# Designing a minibinder for an effector-associated domain

A helical surface that mixes small hydrophobic patches with polar and charged side chains poses a chemical problem: a binder must cover the nonpolar spots without burying polar groups unpartnered. Our example is an effector-associated domain-containing protein from Saprospirales, approached with an 84-residue helical minibinder. Nothing here is measured; all structures and effects on binding come from a model.

Target sequence: MHLFSAIRDLIERNQIDAALQSMRTLLDNSPLLQEAIHQSARWKDIQSQIRRGAVGHEDANVTKNQIRDGLLGLQEIEEQEQQPAIPGGNREDGCDVSDCGEDL

Starting binder: SVLLTEEELWGNLKVAAAKNVLNAIKKGKSADEAFDAHLNYVEKKWKEAGDEDDREQYEQFFKFIKENREKAKELFEEVYKEFQ

Here is the predicted structure of the unmutated complex.
């Protein structure tokens, strides 16, 4: 199992609440956490508007798709940041392996 | 409501298992230690929640994990084996 395949599965199954909460867990110590919190707030707001009947179906779907796209963008950025540095990857000196081992 | 379905709760836990297990392997820790770390994280987020929706969702996560402790531990162990 790849870390990012699990969160992609949630997005693909339209389980966006769970996907947003999972992304916030992944990004807990990342500067990207604030964007994940922002997308969570947008999702809560659009769900509230739907419950109140304050938004049409088409407009709600536009907002949901924007949130889904934002979530996919966050996942792609975080996935790239966890990949080994490839443009200089012939130097695998490992001089900073302690920096790769973060606390739980 | 802000509450998640059982399918969504298992999906969220699967992502949490992947993250915590990878960190545990890097630190030479066990699958059980990864599980405990996540349970502690969820409890912390529940007690620190600044809005009611987050509080309700983290409460739901915590209770779900506790009520399904054996199956949740099995999930973490399965993920641990995958990353060996």
């Amino acid at each position: 199992m790849h870390l990012f395949s699990a969160i992609r599965d949630l997005i693909e199954r339209n389980q966006i609440d769970a996907a947003l909460q999972s992304m916030r867990t992944l990004l807990d110590n990342s500067p990207l956490l604030q964007e994940a919190i922002h997308q969570s707030a947008r999702w809560k707001d659009i769900q509230s508007q739907i419950r109140r009947g304050a938004v049409g179906h088409e407009d709600a779907n536009v907002t949901k798709n924007q949130i889904r796209d934002g979530l996919l963008g966050l996942q792609e950025i975080e996935e790239q940041e966890q990949q080994p540095a490839i443009p200089g990857g012939n130097r695998e000196d490992g001089c900073d392996v302690s920096d790769c081992g973060e606390d739980l | 409501s802000v509450l998640l379905t059982e399918e969504e709760l298992w999906g969220n836990l699967k992502v949490a298992a992947a993250k915590n297990v990878l960190n545990a392997i890097k630190k030479g820790k066990s699958a059980d230690e990864a599980f405990d770390a996540h349970l502690n994280y969820v409890e912390k987020k529940w007690k620190e929640a600044g809005d009611e929706d987050d509080r309700e969702q983290y409460e739901q996560f915590f209770k779900f994990i506790k009520e399904n402790r054996e199956k949740a531990k099995e999930l973490f162990e399965e993920v641990y084996k995958e990353f060996q």

Mutations always refer to the binder. Each candidate is built on, and compared with, the current lead, initially the starting binder.

## Helix 1 and the charged contacts

With G11L/K14L/A37M applied, predicted binding is reduced. In the lead, G11 grazes target L10, K14 rests against target A6, and A37 has no steady partner. The variant cannot be placed reliably. Crowding is plausible, but no single mutation can be blamed.

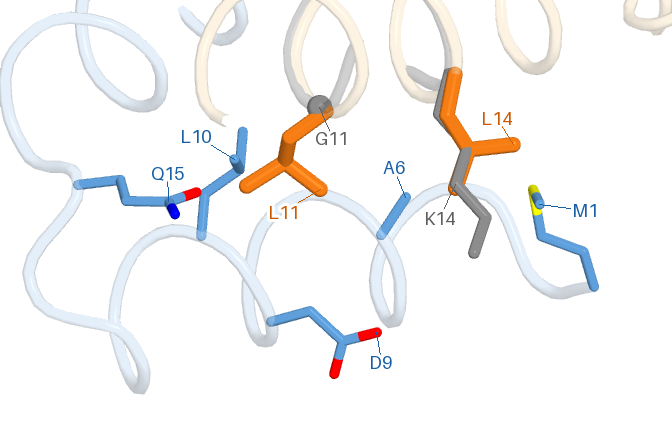
G11L and K14L overlaid on the earlier pose near target A6 and L10, with old side chains gray, new ones orange and target residues blue. Throughout, dashed lines are the polar contacts of just the one model drawn; the text goes by what most predictions agree on, which may be fewer bonds.

For K26R, the model expects binding to hold roughly level. The mutation keeps the charge at a helix 1 position with no steady target contact. The variant's placement is uncertain, and the lead stays.

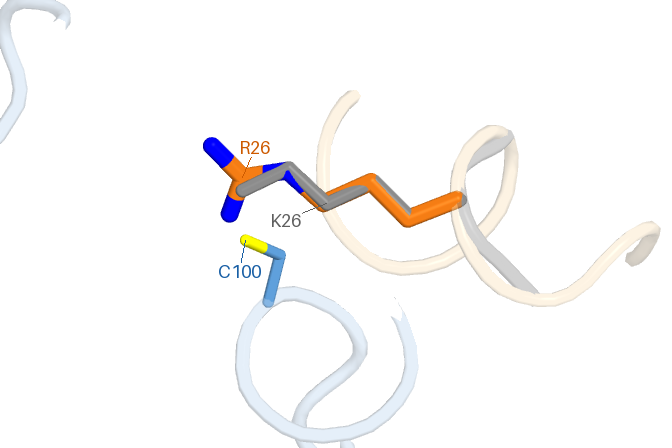
K26R overlaid on the earlier pose, with target C100.

If K19D/D51W/D54E is made, the binder is predicted to bind worse. In the lead, K19 hydrogen-bonds to the backbone of target T25, loop residue D51 forms a salt bridge with target K44, and D54 in helix 3 pairs with target R24 and K44. All these contacts are at risk, but without a trustworthy pose we cannot say which matters.

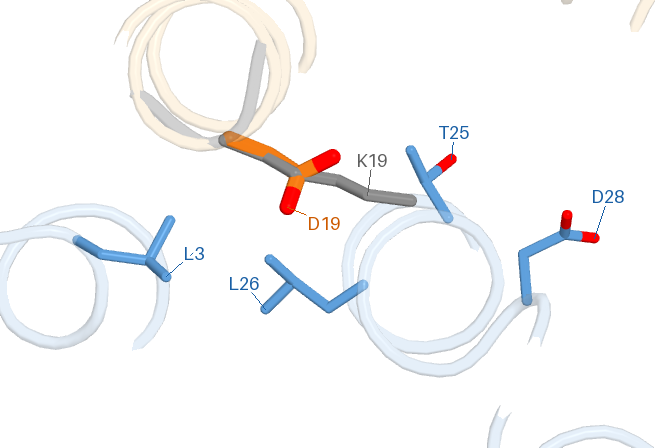
K19D overlaid on the earlier pose near target T25, L26 and D28.

For the E7K/N20Q variant, modelled binding deteriorates. E7 hydrogen-bonds to target Q15 in the lead, while N20 has no steady contact. Reversing a charge near target R13 could be unfavorable, though the pose is uncertain and the mutations are not separated.

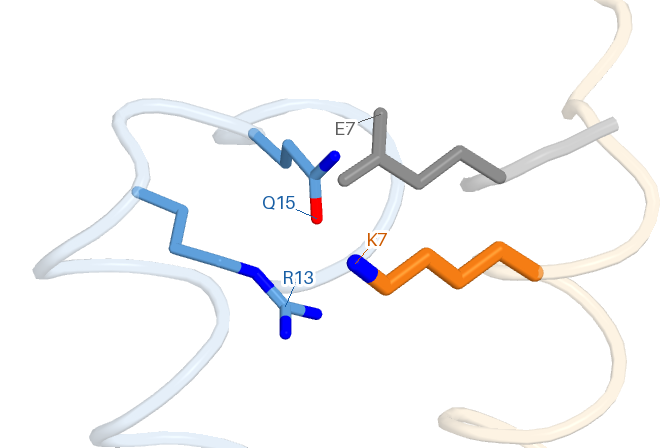
E7K beside target R13 and Q15.

With E7D, the binder appears in the model to bind about as tightly. The shorter acid gives up the hydrogen bond and only brushes target Q15, suggesting that this bond contributes little. The lead is unchanged.

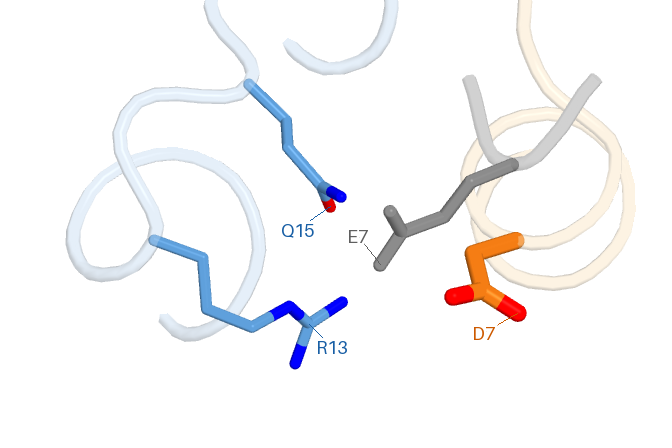
E7D beside target R13 and Q15.

## The N-terminal loop and the helical face

L4F greatly improves predicted binding relative to the current lead. Leucine in this loop lies against target D17 and A18; phenylalanine keeps both and also reaches target Q21. The broad ring probably covers this patch more fully. Elsewhere, D54 gains a hydrogen bond to target Q21 and Q57 to target K44, while D51 loses its salt bridge. This candidate becomes the lead.

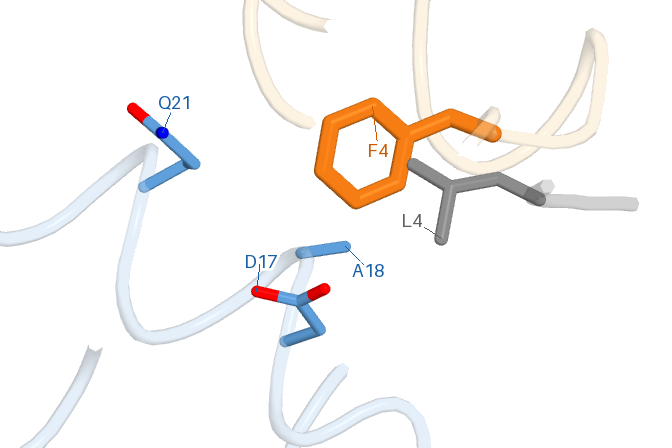
L4F with target D17, A18 and Q21.

With D51E/D53W applied, binding is expected to be sharply reduced. Position 51 loses its faint contact with target K44, while the tryptophan in helix 3 spreads across target S40, A41 and K44. D54 loses its bonds to target K44 and Q21. The added surface seems a poor trade for those polar interactions.

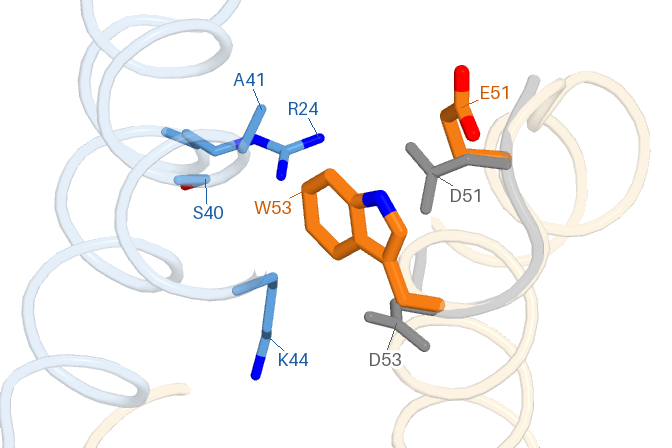
D51E and D53W near target R24, S40, A41 and K44.

For V15P/F83L, the model expects binding to rise. Proline in helix 1 keeps target I7, gives up target S22, and meets target L3 and A6. At the end of helix 3, leucine loses the contact F83 has with target M1. Since proline usually strains a helix, the gain has no obvious explanation. Both mutations enter the lead.

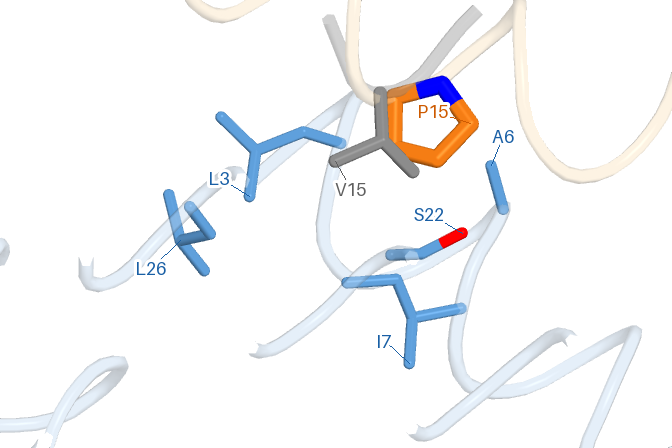
V15P among target L3, A6, I7, S22 and L26.

If Y58I is made, the binder is predicted to bind far worse. The tyrosine in helix 3 hydrogen-bonds to target Q21, which isoleucine scarcely reaches. The binder shifts, and Q57 loses its bond to target K44. A shorter, branched side chain probably cannot span this gap.

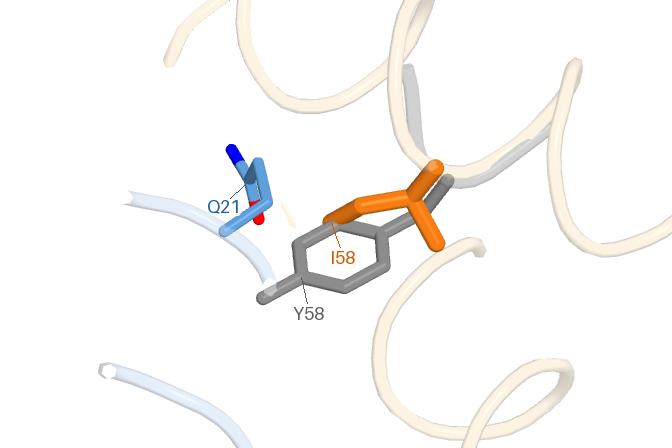
Y58I near target Q21, with the old binder overlaid on the new pose.

For the F4W variant, computed binding deteriorates severely. Phenylalanine fits against target D17, A18 and Q21, whereas tryptophan yields no dependable pose. The larger ring system may exceed the available room.

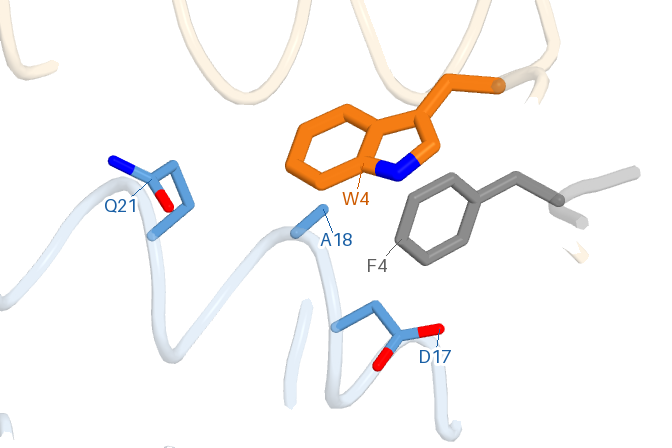
F4W near target D17, A18 and Q21.

## Around target Q21 and the neighboring surface

With N12M, the binder appears in the model to bind more tightly. Asparagine in helix 1 hydrogen-bonds to target S22; methionine instead lies against target A18 and Q21, the patch F4 also covers. Q57 and Y58 lose their hydrogen bonds to target Q21, although Y58 now leans against it. Nonpolar coverage seems to outweigh those bonds, and N12M is carried forward.

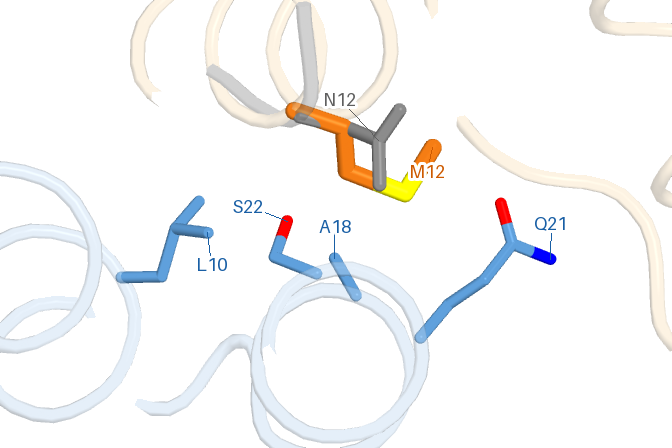
N12M with target L10, A18, Q21 and S22.

A18E lowers predicted binding relative to the current lead. Both side chains at this helix 1 position touch target L3, but the pose shifts and K19 loses side-chain contact with target T25. The glutamate gains no polar partner, so it may pay for shedding water without compensation.

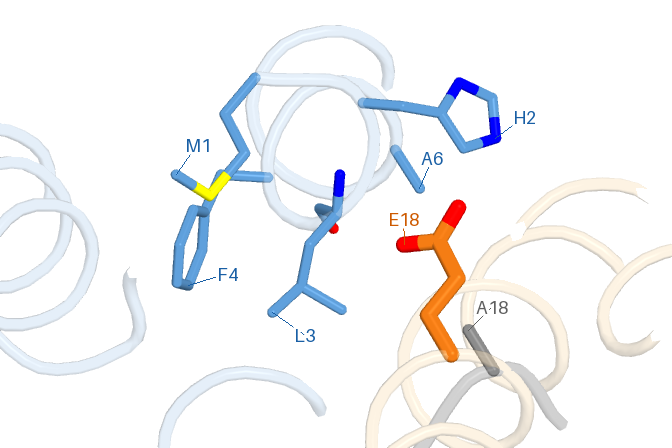
A18E near target L3, F4 and A6.

With K19Y applied, predicted binding is strongly reduced. Lysine lies along target T25 and L26 while donating a hydrogen bond to the T25 backbone. A rigid ring may be unable to do both, though the variant has no reliable placement to confirm this.

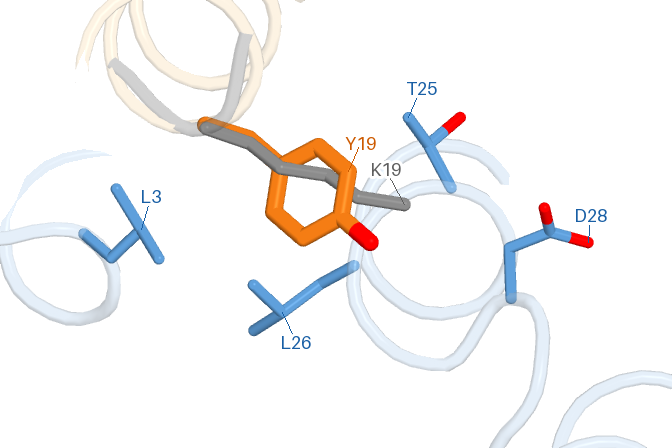
K19Y overlaid on the earlier pose near target T25, L26 and D28.

For Q57Y, the model expects binding to fall steeply. Glutamine in helix 3 hydrogen-bonds to target D17 and K44; tyrosine instead rests on target Q21. The binder shifts, and K19 leaves target T25 for the backbone of target L26. The ring probably disrupts a polar network that suits the slimmer amide.

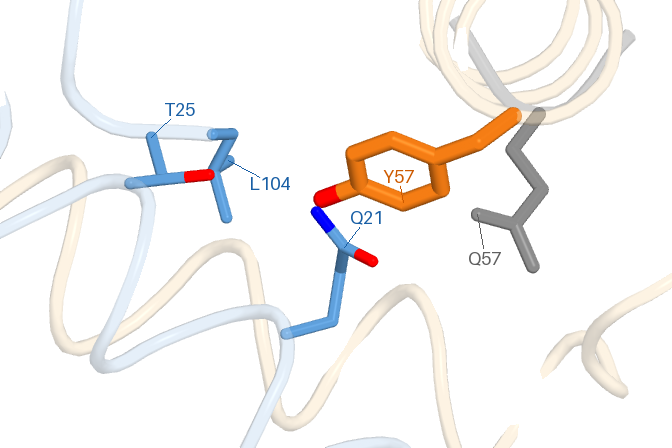
Q57Y near target Q21 and T25, with the old binder overlaid on the new pose.

If P15V is made, the binder is predicted to bind better. Restoring valine keeps target A6 and I7 and adds target S22 and L26, plausibly with a more regular helix. The earlier V15P/F83L gain may therefore owe more to F83L, although the background has changed since. The lead takes V15 and retains L83.

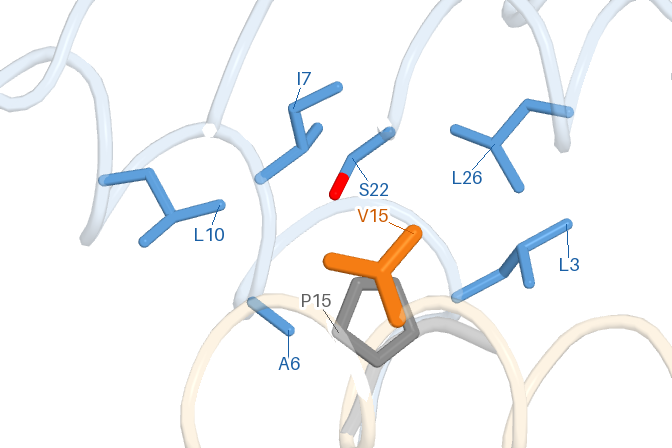
P15V among target A6, I7, S22 and L26.

## The edges of the interface

For the F4A variant, modelled binding deteriorates. Alanine loses the ring's contacts with target D17, A18 and Q21. Taken with leucine and tryptophan, this suggests a size optimum near phenylalanine.

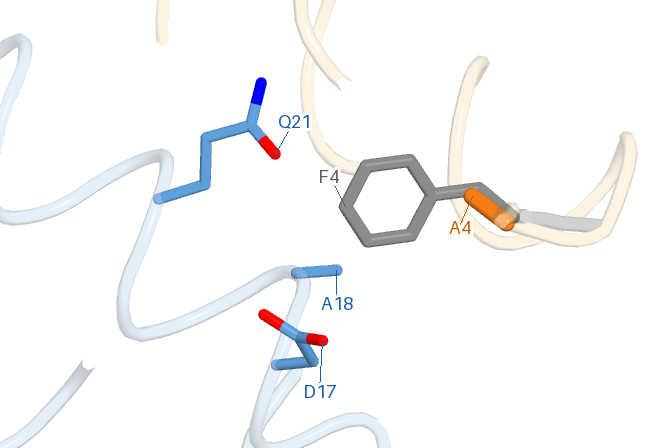
F4A near target D17, A18 and Q21.

With K19E, the binder appears in the model to bind much less tightly. Glutamate still touches target L26 but loses target T25. A carboxylate cannot donate a hydrogen bond to a backbone carbonyl, and the poor results with aspartate and tyrosine are likewise consistent with a need for lysine's flexible donor.

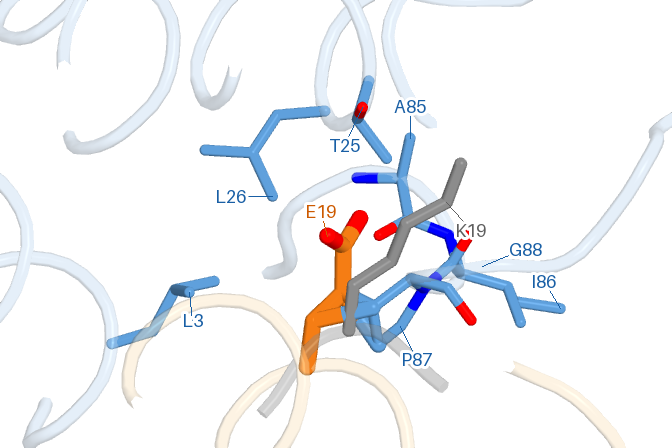
K19E near target L3, T25 and L26.

A18E/K26R/F61Q improves predicted binding relative to the current lead. In a shifted pose, E18 trades target L3 for target F4 and A6, hydrogen-bonding to target S5 and to the backbone of S5 and A6. R26 bonds to the side chain and backbone of target Q82. In helix 3, Q61 hydrogen-bonds to target Q21, which F61 only skims. D53 also gains a salt bridge with target K44, while E7 loses its bonds to target R13 and Q15.

On earlier leads, A18E alone is unfavorable and K26R neutral, and F61Q is never tried alone, so credit belongs to the combination. All three are kept.

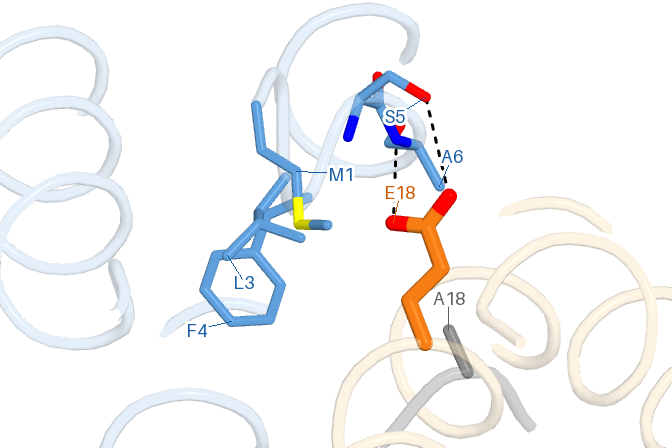
A18E near target L3, F4, S5 and A6.

## What the target asks of a binder

The best design carries L4F/N12M/A18E/K26R/F61Q/F83L. It is predicted to bind far better than the starting binder, with a confidently modelled interface.

Final binder: SVLFTEEELWGMLKVAAEKNVLNAIRKGKSADEAFDAHLNYVEKKWKEAGDEDDREQYEQQFKFIKENREKAKELFEEVYKELQ

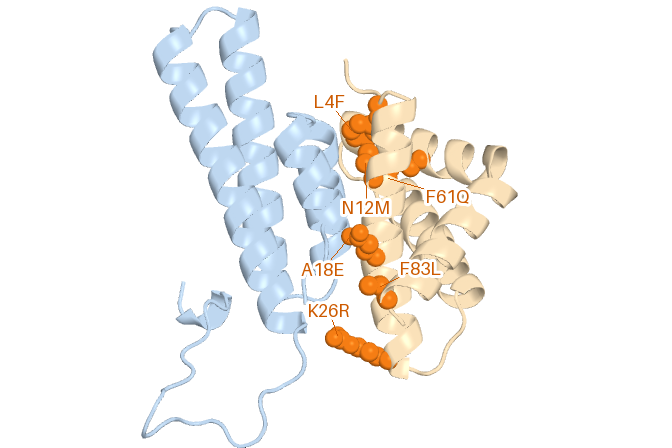
The final complex, with the target pale blue, the binder pale orange and side chains that differ from the start as orange spheres.

The predictions favor nonpolar cover over target A18 and Q21, from phenylalanine at binder position 4 and methionine at 12, with valine at 15 against target A6 and I7. Around this core they favor lysine at 19 for the target T25 backbone, glutamine at 57 and tyrosine at 58 beside target Q21, and aspartates at 51, 53 and 54 facing target R24 and K44. E18, R26 and Q61 are supported as a set, in a pose that gives each a hydrogen-bond partner.

The predictions disfavor a much smaller or larger side chain at binder position 4, an acid or ring at 19, tyrosine at 57, isoleucine at 58, the D51E/D53W pair, and glutamate at 18 without a polar partner.